Q: The target is a ferredoxin from Ignavibacteriota: MPWIITRLCADCQDTACVKVCPVDCIYGLTVDDSNYRKQLFIHPEECINCAACEPECPWGAIFEDAATPEIFKEDIEINAKIFEAHPKEEFTTTPEPIKTHPSPEEIEENYKKWGYQK

The starting nanobody, numbered sequentially along its chain, is: QVQLQESGGGVVGPGGSLRLACAFSGRIDGIEVEAWFRQTPGEERDFVAAIRRKYGTASYGDFVEGRFTITRDNAKNTVNLQMNFLKPEDTADYYCAALLSRPGKFGKMYWGQGTQVTVSS

Predicted complex (target, then binder):
């Protein structure tokens, strides 16, 4: 089962997950598209299901497909469709970080933003 | 198209060692990652190890616990999996795989046919 990045990553983008991906399948979109949040995405066909990325995200944004919280269920489809909607040259595997090393308070505020209870 | 052929499987006692090899031939330009997976009947394939073509960075599944080592021989276009301290739980079909990409295209995974490893008590 592939791994996906949920909206918990939106406007956070710590990017620690990028460094540990053995196949470099974690991408940021480099063009504007209002159908997609500004976050990172895992390519579902390149992902080898190693799980190395999940513990690296301080925002807790990364889930295995089958373990994705119900409130984020549509993010599974979004994580796949963005790679059908955009050619490879509109992605980067070296995205700029936005918010790194968040405090527990910042993480809780992000959870509240999306209505997520861990 | 790329061709993948595993070899080196067999039967070994607990605590023993085996060395698997995967030979890559055909259209091997564009390989970015070589990897090993394993599968027991009725289960999904489990990630064992991967090595990047660039820089030779290796990654391992959690169950490996330092017992296996993936290496590449660029001259022979082979990738090896040295398996030490084998346990009965390591009994499986072992598959090599390659992630190939072309300029402007996302990668695609290609698979070998598998080689059986049996650790008998």
């Amino acid at each position: 089962m592939p791994w996906i990045i949920t909206r918990l990553c939106a406007d956070c983008q710590d990017t620690a997950c990028v460094k540990v991906c053995p196949v470099d399948c974690i991408y940021g979109l480099t063009v504007d598209d209002s159908n997609y949040r500004k976050q990172l995405f895992i390519h579902p066909e390149e992902c080898i299901n190693c799980a190395a990325c999940e513990p690296e995200c301080p925002w807790g944004a990364i889930f295995e497909d089958a373990a994705t919280p119900e409130i984020f269920k549509e993010d599974i489809e979004i994580n796949a469709k963005i790679f059908e909607a955009h050619p490879k040259e509109e992605f980067t595997t070296t995205p700029e970080p936005i918010k790194t090393h968040p405090s527990p308070e910042e993480i809780e505020e992000n959870y509240k933003k999306w209505g997520y209870q861990k | 198209q790329v061709q993948l052929q595993e070899s080196g499987g067999g039967v070994v006692g607990p605590g023993g060692s085996l060395r698997l090899a995967c030979a890559f031939s055909g259209r091997i330009d564009g390989i970015e990652v070589e990897a090993w997976f394993r599968q027991t009947p009725g289960e999904e394939r489990d990630f064992v190890a991967a090595i990047r073509r660039k820089y030779g960075t290796a990654s391992y599944g959690d169950f490996v616990e330092g017992r296996f080592t993936i290496t590449r021989d660029n001259a022979k276009n082979t990738v090896n999996l040295q398996m030490n301290f084998l346990k009965p739980e390591d009994t499986a079909d072992y598959y090599c795989a390659a992630l190939l990409s072309r300029p402007g295209k996302f990668g695609k995974m290609y698979w070998g046919q598998g080689t059986q490893v049996t650790v008998s008590s």

A: All structures and outcomes here are computed predictions, not laboratory measurements.

Q: The first variant changes the binder's valine 33 to isoleucine, serine 59 to tyrosine, glycine 104 to proline and phenylalanine 106 to leucine. What do the old residues touch?

A: On the target, CDR1's Val33 meets Val23, CDR2's Ser59 grazes Pro22, and CDR3's Gly104 brushes Lys88 and Glu89. The binder's Phe106 nestles among target Tyr27, His43, Glu46, Phe83, Lys88 and Phe91. The variant ranks far lower, with no reliable docking. Leucine may underfill that aromatic pocket, though the other edits could contribute.

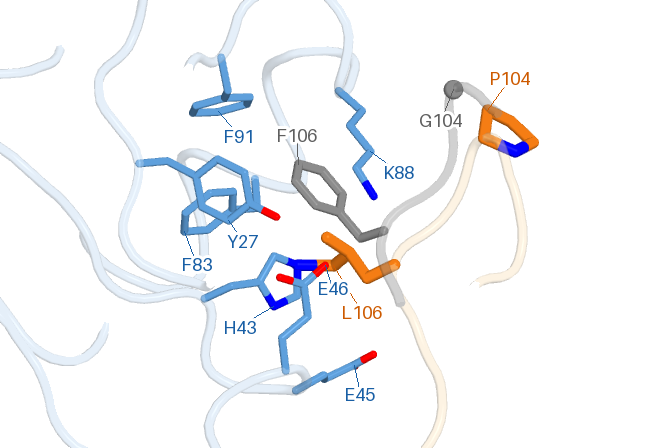
Phenylalanine 106 to leucine and glycine 104 to proline near target Tyr27, His43 and Phe83, with old side chains gray, new ones orange and target residues blue. Dashes in these pictures mark polar contacts in a single prediction; only those that persist from model to model count as bonds in the text.

Q: What about glycine 107 to leucine, in CDR3?

A: The glycine's backbone hydrogen-bonds to target Glu46. Predicted affinity rises, making this the running best. Leucine keeps the bond and adds side-chain contact with Glu46, which probably outweighs the binder's Arg52 losing some contact with target Cys21 and Pro22.

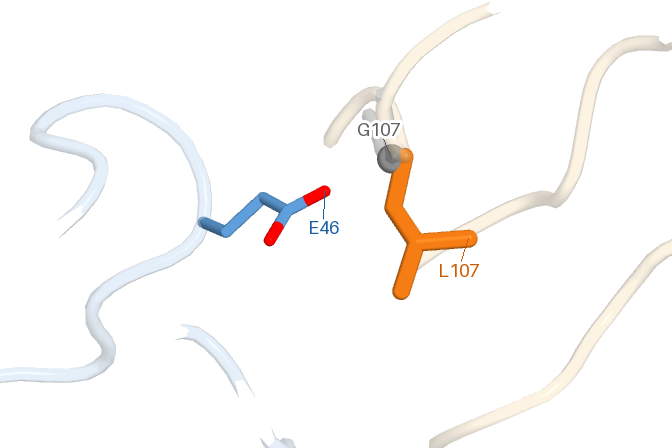
Glycine 107 to leucine beside target Glu46.

Q: And leucine 99 to methionine?

A: This CDR3 leucine rests against target Val23. The edit is predicted to be harmful and is dropped. Methionine also reaches target Glu46, but the binder's Arg52 loses its hydrogen bond to target Pro22's backbone, a possible cause.

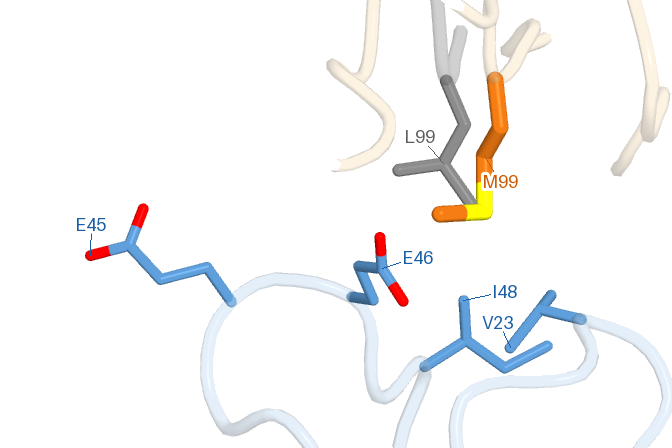
Leucine 99 to methionine near target Val23 and Glu46.

Q: Suppose leucine 99 to methionine comes with glutamate 32 to tyrosine, tyrosine 55 to glutamate and leucine 107 to alanine?

A: The binder's Glu32 and Tyr55 have no stable contacts, while Leu99 meets target Val23 and Leu107 meets target Glu46. Predicted affinity is higher, and all four edits enter the running best. Tyr32 lies against Val23 and hydrogen-bonds to its backbone, Met99 spans Val23 and Glu46, Ala107 keeps leucine's contacts, and Glu55 stays free. The tyrosine's new foothold is a plausible reason, though it is not isolated here.

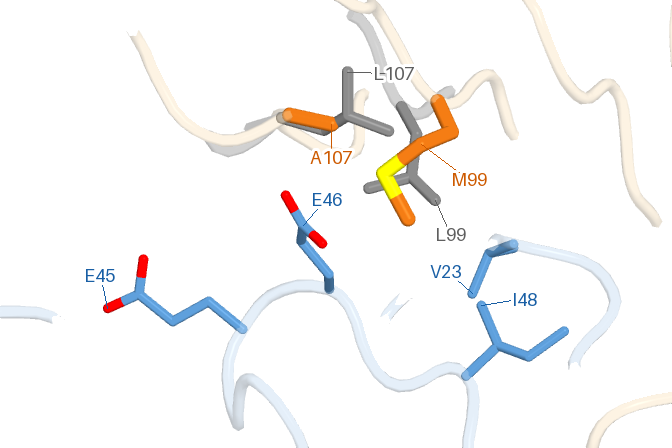
Leucine 99 to methionine and leucine 107 to alanine near target Val23 and Glu46.

Q: How about isoleucine 31 to leucine, tyrosine 32 to glutamate, methionine 99 to leucine and alanine 107 to glycine?

A: The binder's Ile31 is unengaged, and the others hold target Val23 and Glu46. Predicted affinity falls sharply. Leu31 and Glu32 make no lasting contact, Leu99 touches only Val23, and Gly107 retains just its backbone bond. Thinner coverage of both target residues likely explains the loss.

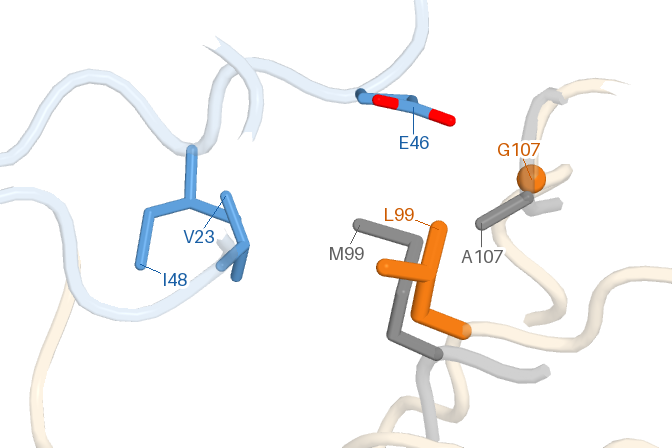
Methionine 99 to leucine and alanine 107 to glycine near target Val23 and Glu46.

Q: What does isoleucine 28 to threonine do?

A: This CDR1 isoleucine has no regular partner on the target. The edit is predicted to be harmless but brings no gain, so it is not kept. Threonine is equally unengaged, which presumably explains the tie.

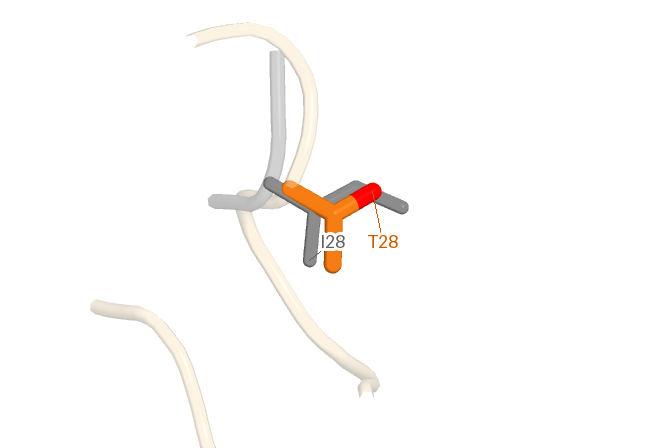
Isoleucine 28 to threonine, with no target residue near enough to draw.

Q: Next come tyrosine 32 to tryptophan, arginine 52 to glutamine, lysine 105 to threonine and phenylalanine 106 to leucine.

A: The binder's Tyr32 holds target Val23, and Arg52, in CDR2, bonds to target Pro22's backbone and forms a salt bridge with Asp24. Lys105's backbone bonds to target Lys88, and Phe106 fills the pocket. Predicted affinity is much lower, and no convincing complex emerges. Losing both a charge pair and the pocket's ring may be too much.

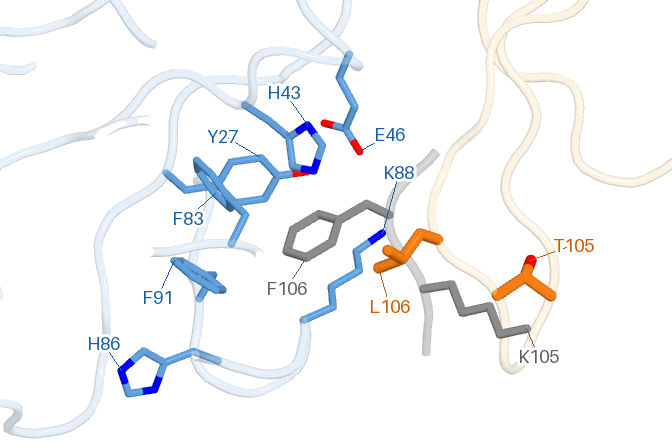
Phenylalanine 106 to leucine and lysine 105 to threonine, overlaid on the earlier pose near target Tyr27, Phe83 and Lys88.

Q: And serine 101 to arginine alone?

A: This CDR3 serine makes no steady contact. Predicted affinity is essentially unchanged, and the running best stands. Arginine forms a salt bridge with target Asp24, but the cost of shedding water and ordering a long side chain may cancel the benefit.

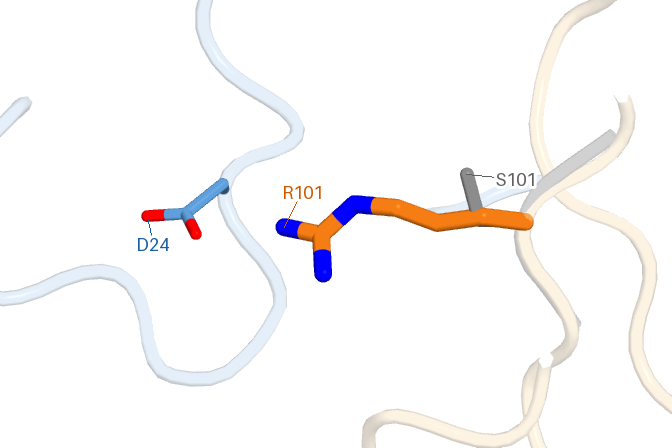
Serine 101 to arginine beside target Asp24.

Q: What if serine 101 to arginine joins leucine 100 to glutamine, arginine 102 to leucine and lysine 105 to glutamate?

A: Of these CDR3 residues, only Lys105 engages, through its backbone bond to target Lys88. The variant ranks higher and becomes the running best. Arg101 now forms a salt bridge with target Glu46, hydrogen-bonds to Tyr27 and Asp24's backbone, and lies along Lys88 despite their like charges. Glu105 only skims Lys88, while Gln100 and Leu102 remain free. Removing nearby positive charges may help the arginine settle, but the credit belongs to the combination.

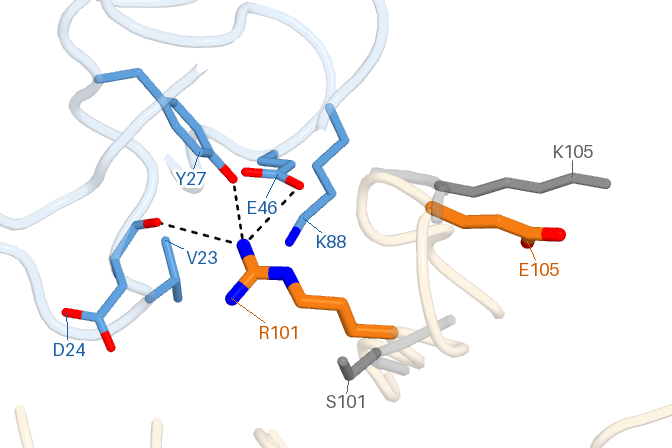
Serine 101 to arginine and lysine 105 to glutamate near target Asp24, Tyr27, Glu46 and Lys88.

Q: How do tyrosine 32 to leucine, glycine 104 to phenylalanine, glutamate 105 to aspartate and phenylalanine 106 to glycine fare?

A: The binder's Tyr32 holds target Val23, Gly104 and Glu105 brush target Lys88, and Phe106 occupies the pocket. The variant ranks far lower and has no dependable pose. Glycine would leave the pocket empty, and a ring at 104 apparently cannot compensate.

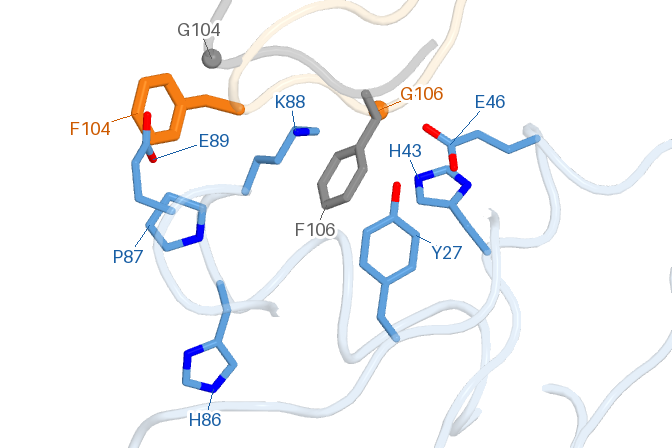
Phenylalanine 106 to glycine and glycine 104 to phenylalanine, overlaid on the earlier pose near target Tyr27, His43 and Lys88.

Q: What about alanine 50 to arginine, serine 59 to tyrosine, phenylalanine 106 to tyrosine and alanine 107 to methionine?

A: In CDR2, Ala50 grazes target Ile48 and Ser59 now rests on target Pro22. Phe106 and Ala107 both meet target Glu46. Predicted affinity falls steeply, with the binder's placement uncertain. Every replacement is larger, so crowding is plausible, but no contacts are available to confirm it.

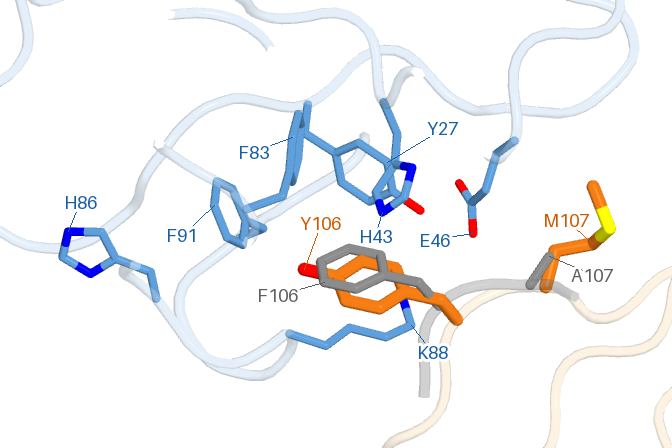
Phenylalanine 106 to tyrosine and alanine 107 to methionine near target Glu46, Phe83 and His86.

Q: And tyrosine 32 to proline by itself?

A: The tyrosine touches target Val23 and bonds to its backbone. The edit is predicted to be harmful. Proline loses both interactions, and a bond gained between the binder's Arg52 and target Cys21's backbone does not compensate. This suggests the tyrosine matters, although proline may also distort the loop.

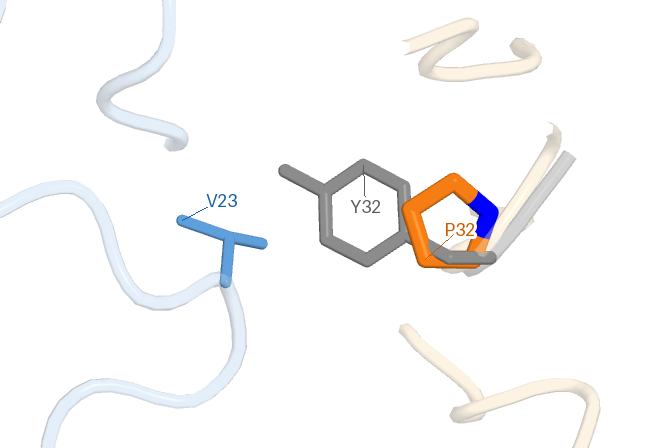
Tyrosine 32 to proline beside target Val23.

Q: Suppose tyrosine 32 to proline comes with glutamate 34 to isoleucine, methionine 99 to leucine and methionine 109 to glutamate?

A: The binder's Tyr32 and Met99 share target Val23, Met99 also reaches Glu46, Glu34 is free, and Met109 skims target Ile48. Predicted affinity is far lower. Pro32 and Ile34 are unengaged, Leu99 loses Glu46, and Glu109 just reaches target Glu45. Although the binder's Arg52 gains contacts, Arg101 loses its bond to target Tyr27. The losses probably add up.

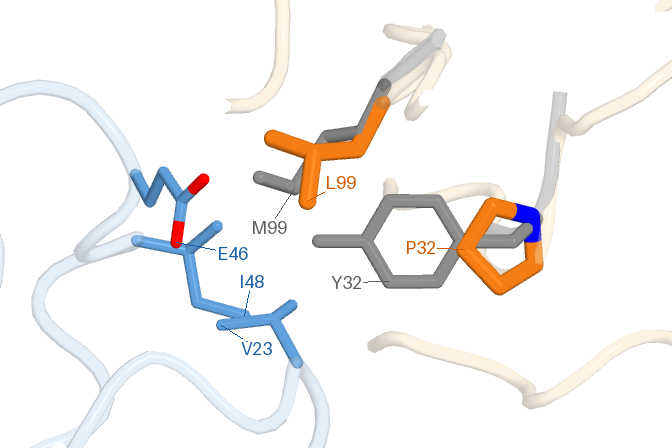
Methionine 99 to leucine and tyrosine 32 to proline near target Val23 and Glu46.

Q: What follows from tyrosine 32 to isoleucine, arginine 52 to histidine, arginine 101 to tyrosine and glycine 104 to aspartate?

A: The binder's Tyr32 holds target Val23, its arginines pair with target Asp24 and Glu46, and Gly104 lies by target Lys88 and Glu89. The set is predicted to be very harmful. Ile32 hardly reaches Val23, His52 hydrogen-bonds to Asp24, and Tyr101 keeps only Tyr27 and Lys88. Both salt bridges vanish and Asp104 approaches Glu89, likely a poor charge match for this acidic surface.

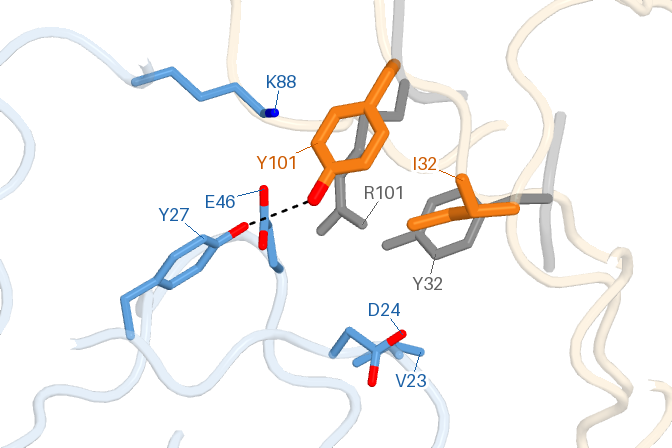
Arginine 101 to tyrosine and tyrosine 32 to isoleucine near target Val23, Tyr27 and Glu46.

Q: And alanine 50 to valine, glycine 104 to aspartate, glutamate 105 to glutamine and phenylalanine 106 to tyrosine?

A: The binder's Ala50 grazes target Ile48, Gly104 and Glu105 brush target Lys88, and Phe106 fills the pocket. This variant ranks lower. Tyr106 keeps the pocket contacts and adds bonds to the backbones of target His86 and Lys88. Val50 meets Ile48 and target Pro22, which the binder's Ser59 loses, while Gln105 still skims Lys88. Repulsion between Asp104 and target Glu89 may offset the additions.

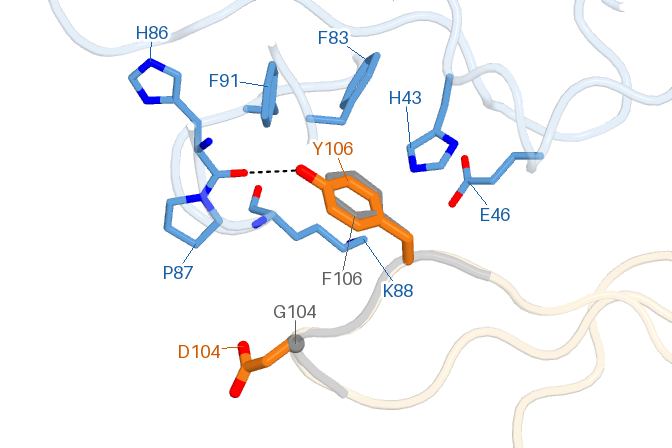
Phenylalanine 106 to tyrosine and glycine 104 to aspartate near target Phe83, His86 and Lys88.

Q: How about tyrosine 32 to serine, arginine 52 to tyrosine, glutamate 105 to leucine and phenylalanine 106 to tyrosine?

A: The binder's Tyr32 and Arg52 hold target Pro22 through Asp24, Glu105 skims target Lys88, and Phe106 sits in the pocket. Predicted affinity falls a long way. Tyr106 stays seated and Leu105's backbone bonds to Lys88, but Ser32 disengages. Tyr52 leans on Pro22 and target Ile48, while the binder's Ser59 loses Pro22. Giving up Val23 contact and the Asp24 salt bridge is the likely cost.

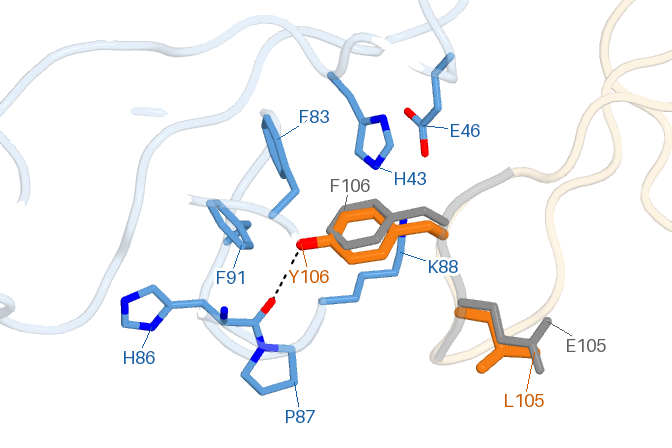
Phenylalanine 106 to tyrosine and glutamate 105 to leucine near target His43, Phe83 and Lys88.

Q: What of valine 33 to arginine, arginine 52 to tyrosine, serine 59 to alanine and arginine 101 to proline?

A: The binder's Val33 and Ser59 touch target Val23 and Pro22, and the arginines pair with target Asp24 and Glu46. The variant ranks much lower, without a trustworthy binding position. Removing both salt bridges and putting a charge against nonpolar Val23 could each contribute.

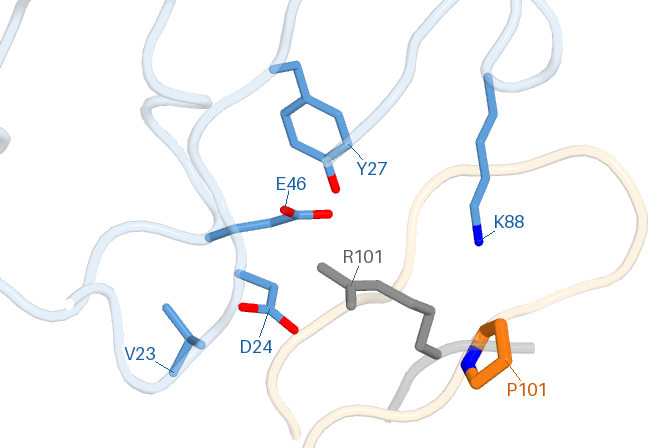
Arginine 101 to proline near target Asp24, Tyr27 and Glu46.

Q: And tyrosine 32 to histidine, arginine 52 to lysine, arginine 101 to tyrosine and alanine 107 to threonine?

A: The binder's Tyr32 holds target Val23, Arg52 pairs with target Asp24, and Arg101 and Ala107 engage target Glu46. Predicted affinity is lower. His32 shifts to Asp24, Lys52 preserves the salt bridge, and Thr107 adds a hydrogen bond to Glu46. However, Tyr101 retains only target Lys88, the binder's Glu55 nears Asp24, and its Glu44 loses a bond to target Met1. Losing Arg101's network probably contributes.

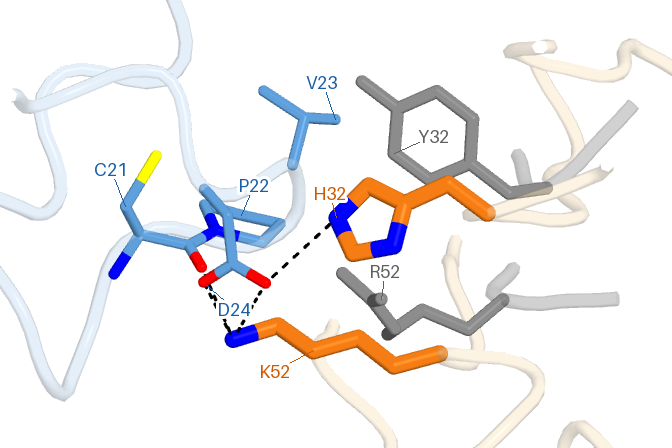
Arginine 52 to lysine and tyrosine 32 to histidine near target Cys21, Pro22, Val23 and Asp24.

Q: Which design is best overall?

A: The ninth variant ranks far higher than the start, with a confidently predicted interface. It carries Tyr32, Glu55, Met99, Gln100, Arg101, Leu102, Glu105 and Ala107: QVQLQESGGGVVGPGGSLRLACAFSGRIDGIYVEAWFRQTPGEERDFVAAIRRKEGTASYGDFVEGRFTITRDNAKNTVNLQMNFLKPEDTADYYCAAMQRLPGEFAKMYWGQGTQVTVSS

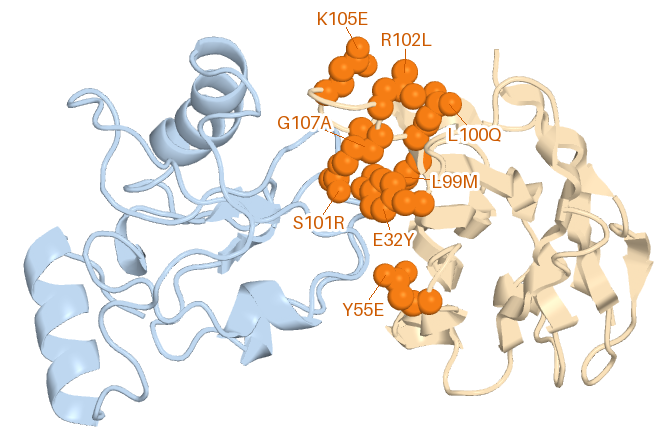
The final complex, with the target pale blue, the binder pale orange and side chains that differ from the start as orange spheres.

Q: What does this target want from a binder?

A: The predictions favor phenylalanine at binder position 106, in the pocket lined by target Tyr27, His43, Phe83 and Phe91, although that position is never edited alone. They favor nonpolar cover for target Val23 from Tyr32, Val33 and Met99, with the tyrosine also bonding to its backbone. Methionine helps only, if at all, in combination. Framework Phe37 and Phe47, never varied, cover target Ile48.

Target Asp24 and Glu46 appear to want positive partners, supplied by the binder's Arg52 and Arg101, the latter bringing a gain only alongside neighboring edits. At binder position 107, alanine or leucine adds side-chain contact with Glu46 while preserving the backbone bond.

The predictions disfavor shrinking the binder's residue 106, replacing its Tyr32, removing the salt bridges, or placing an acid at 104 near target Glu89, though most of that evidence comes from combined edits. An added contact does not by itself ensure higher predicted affinity.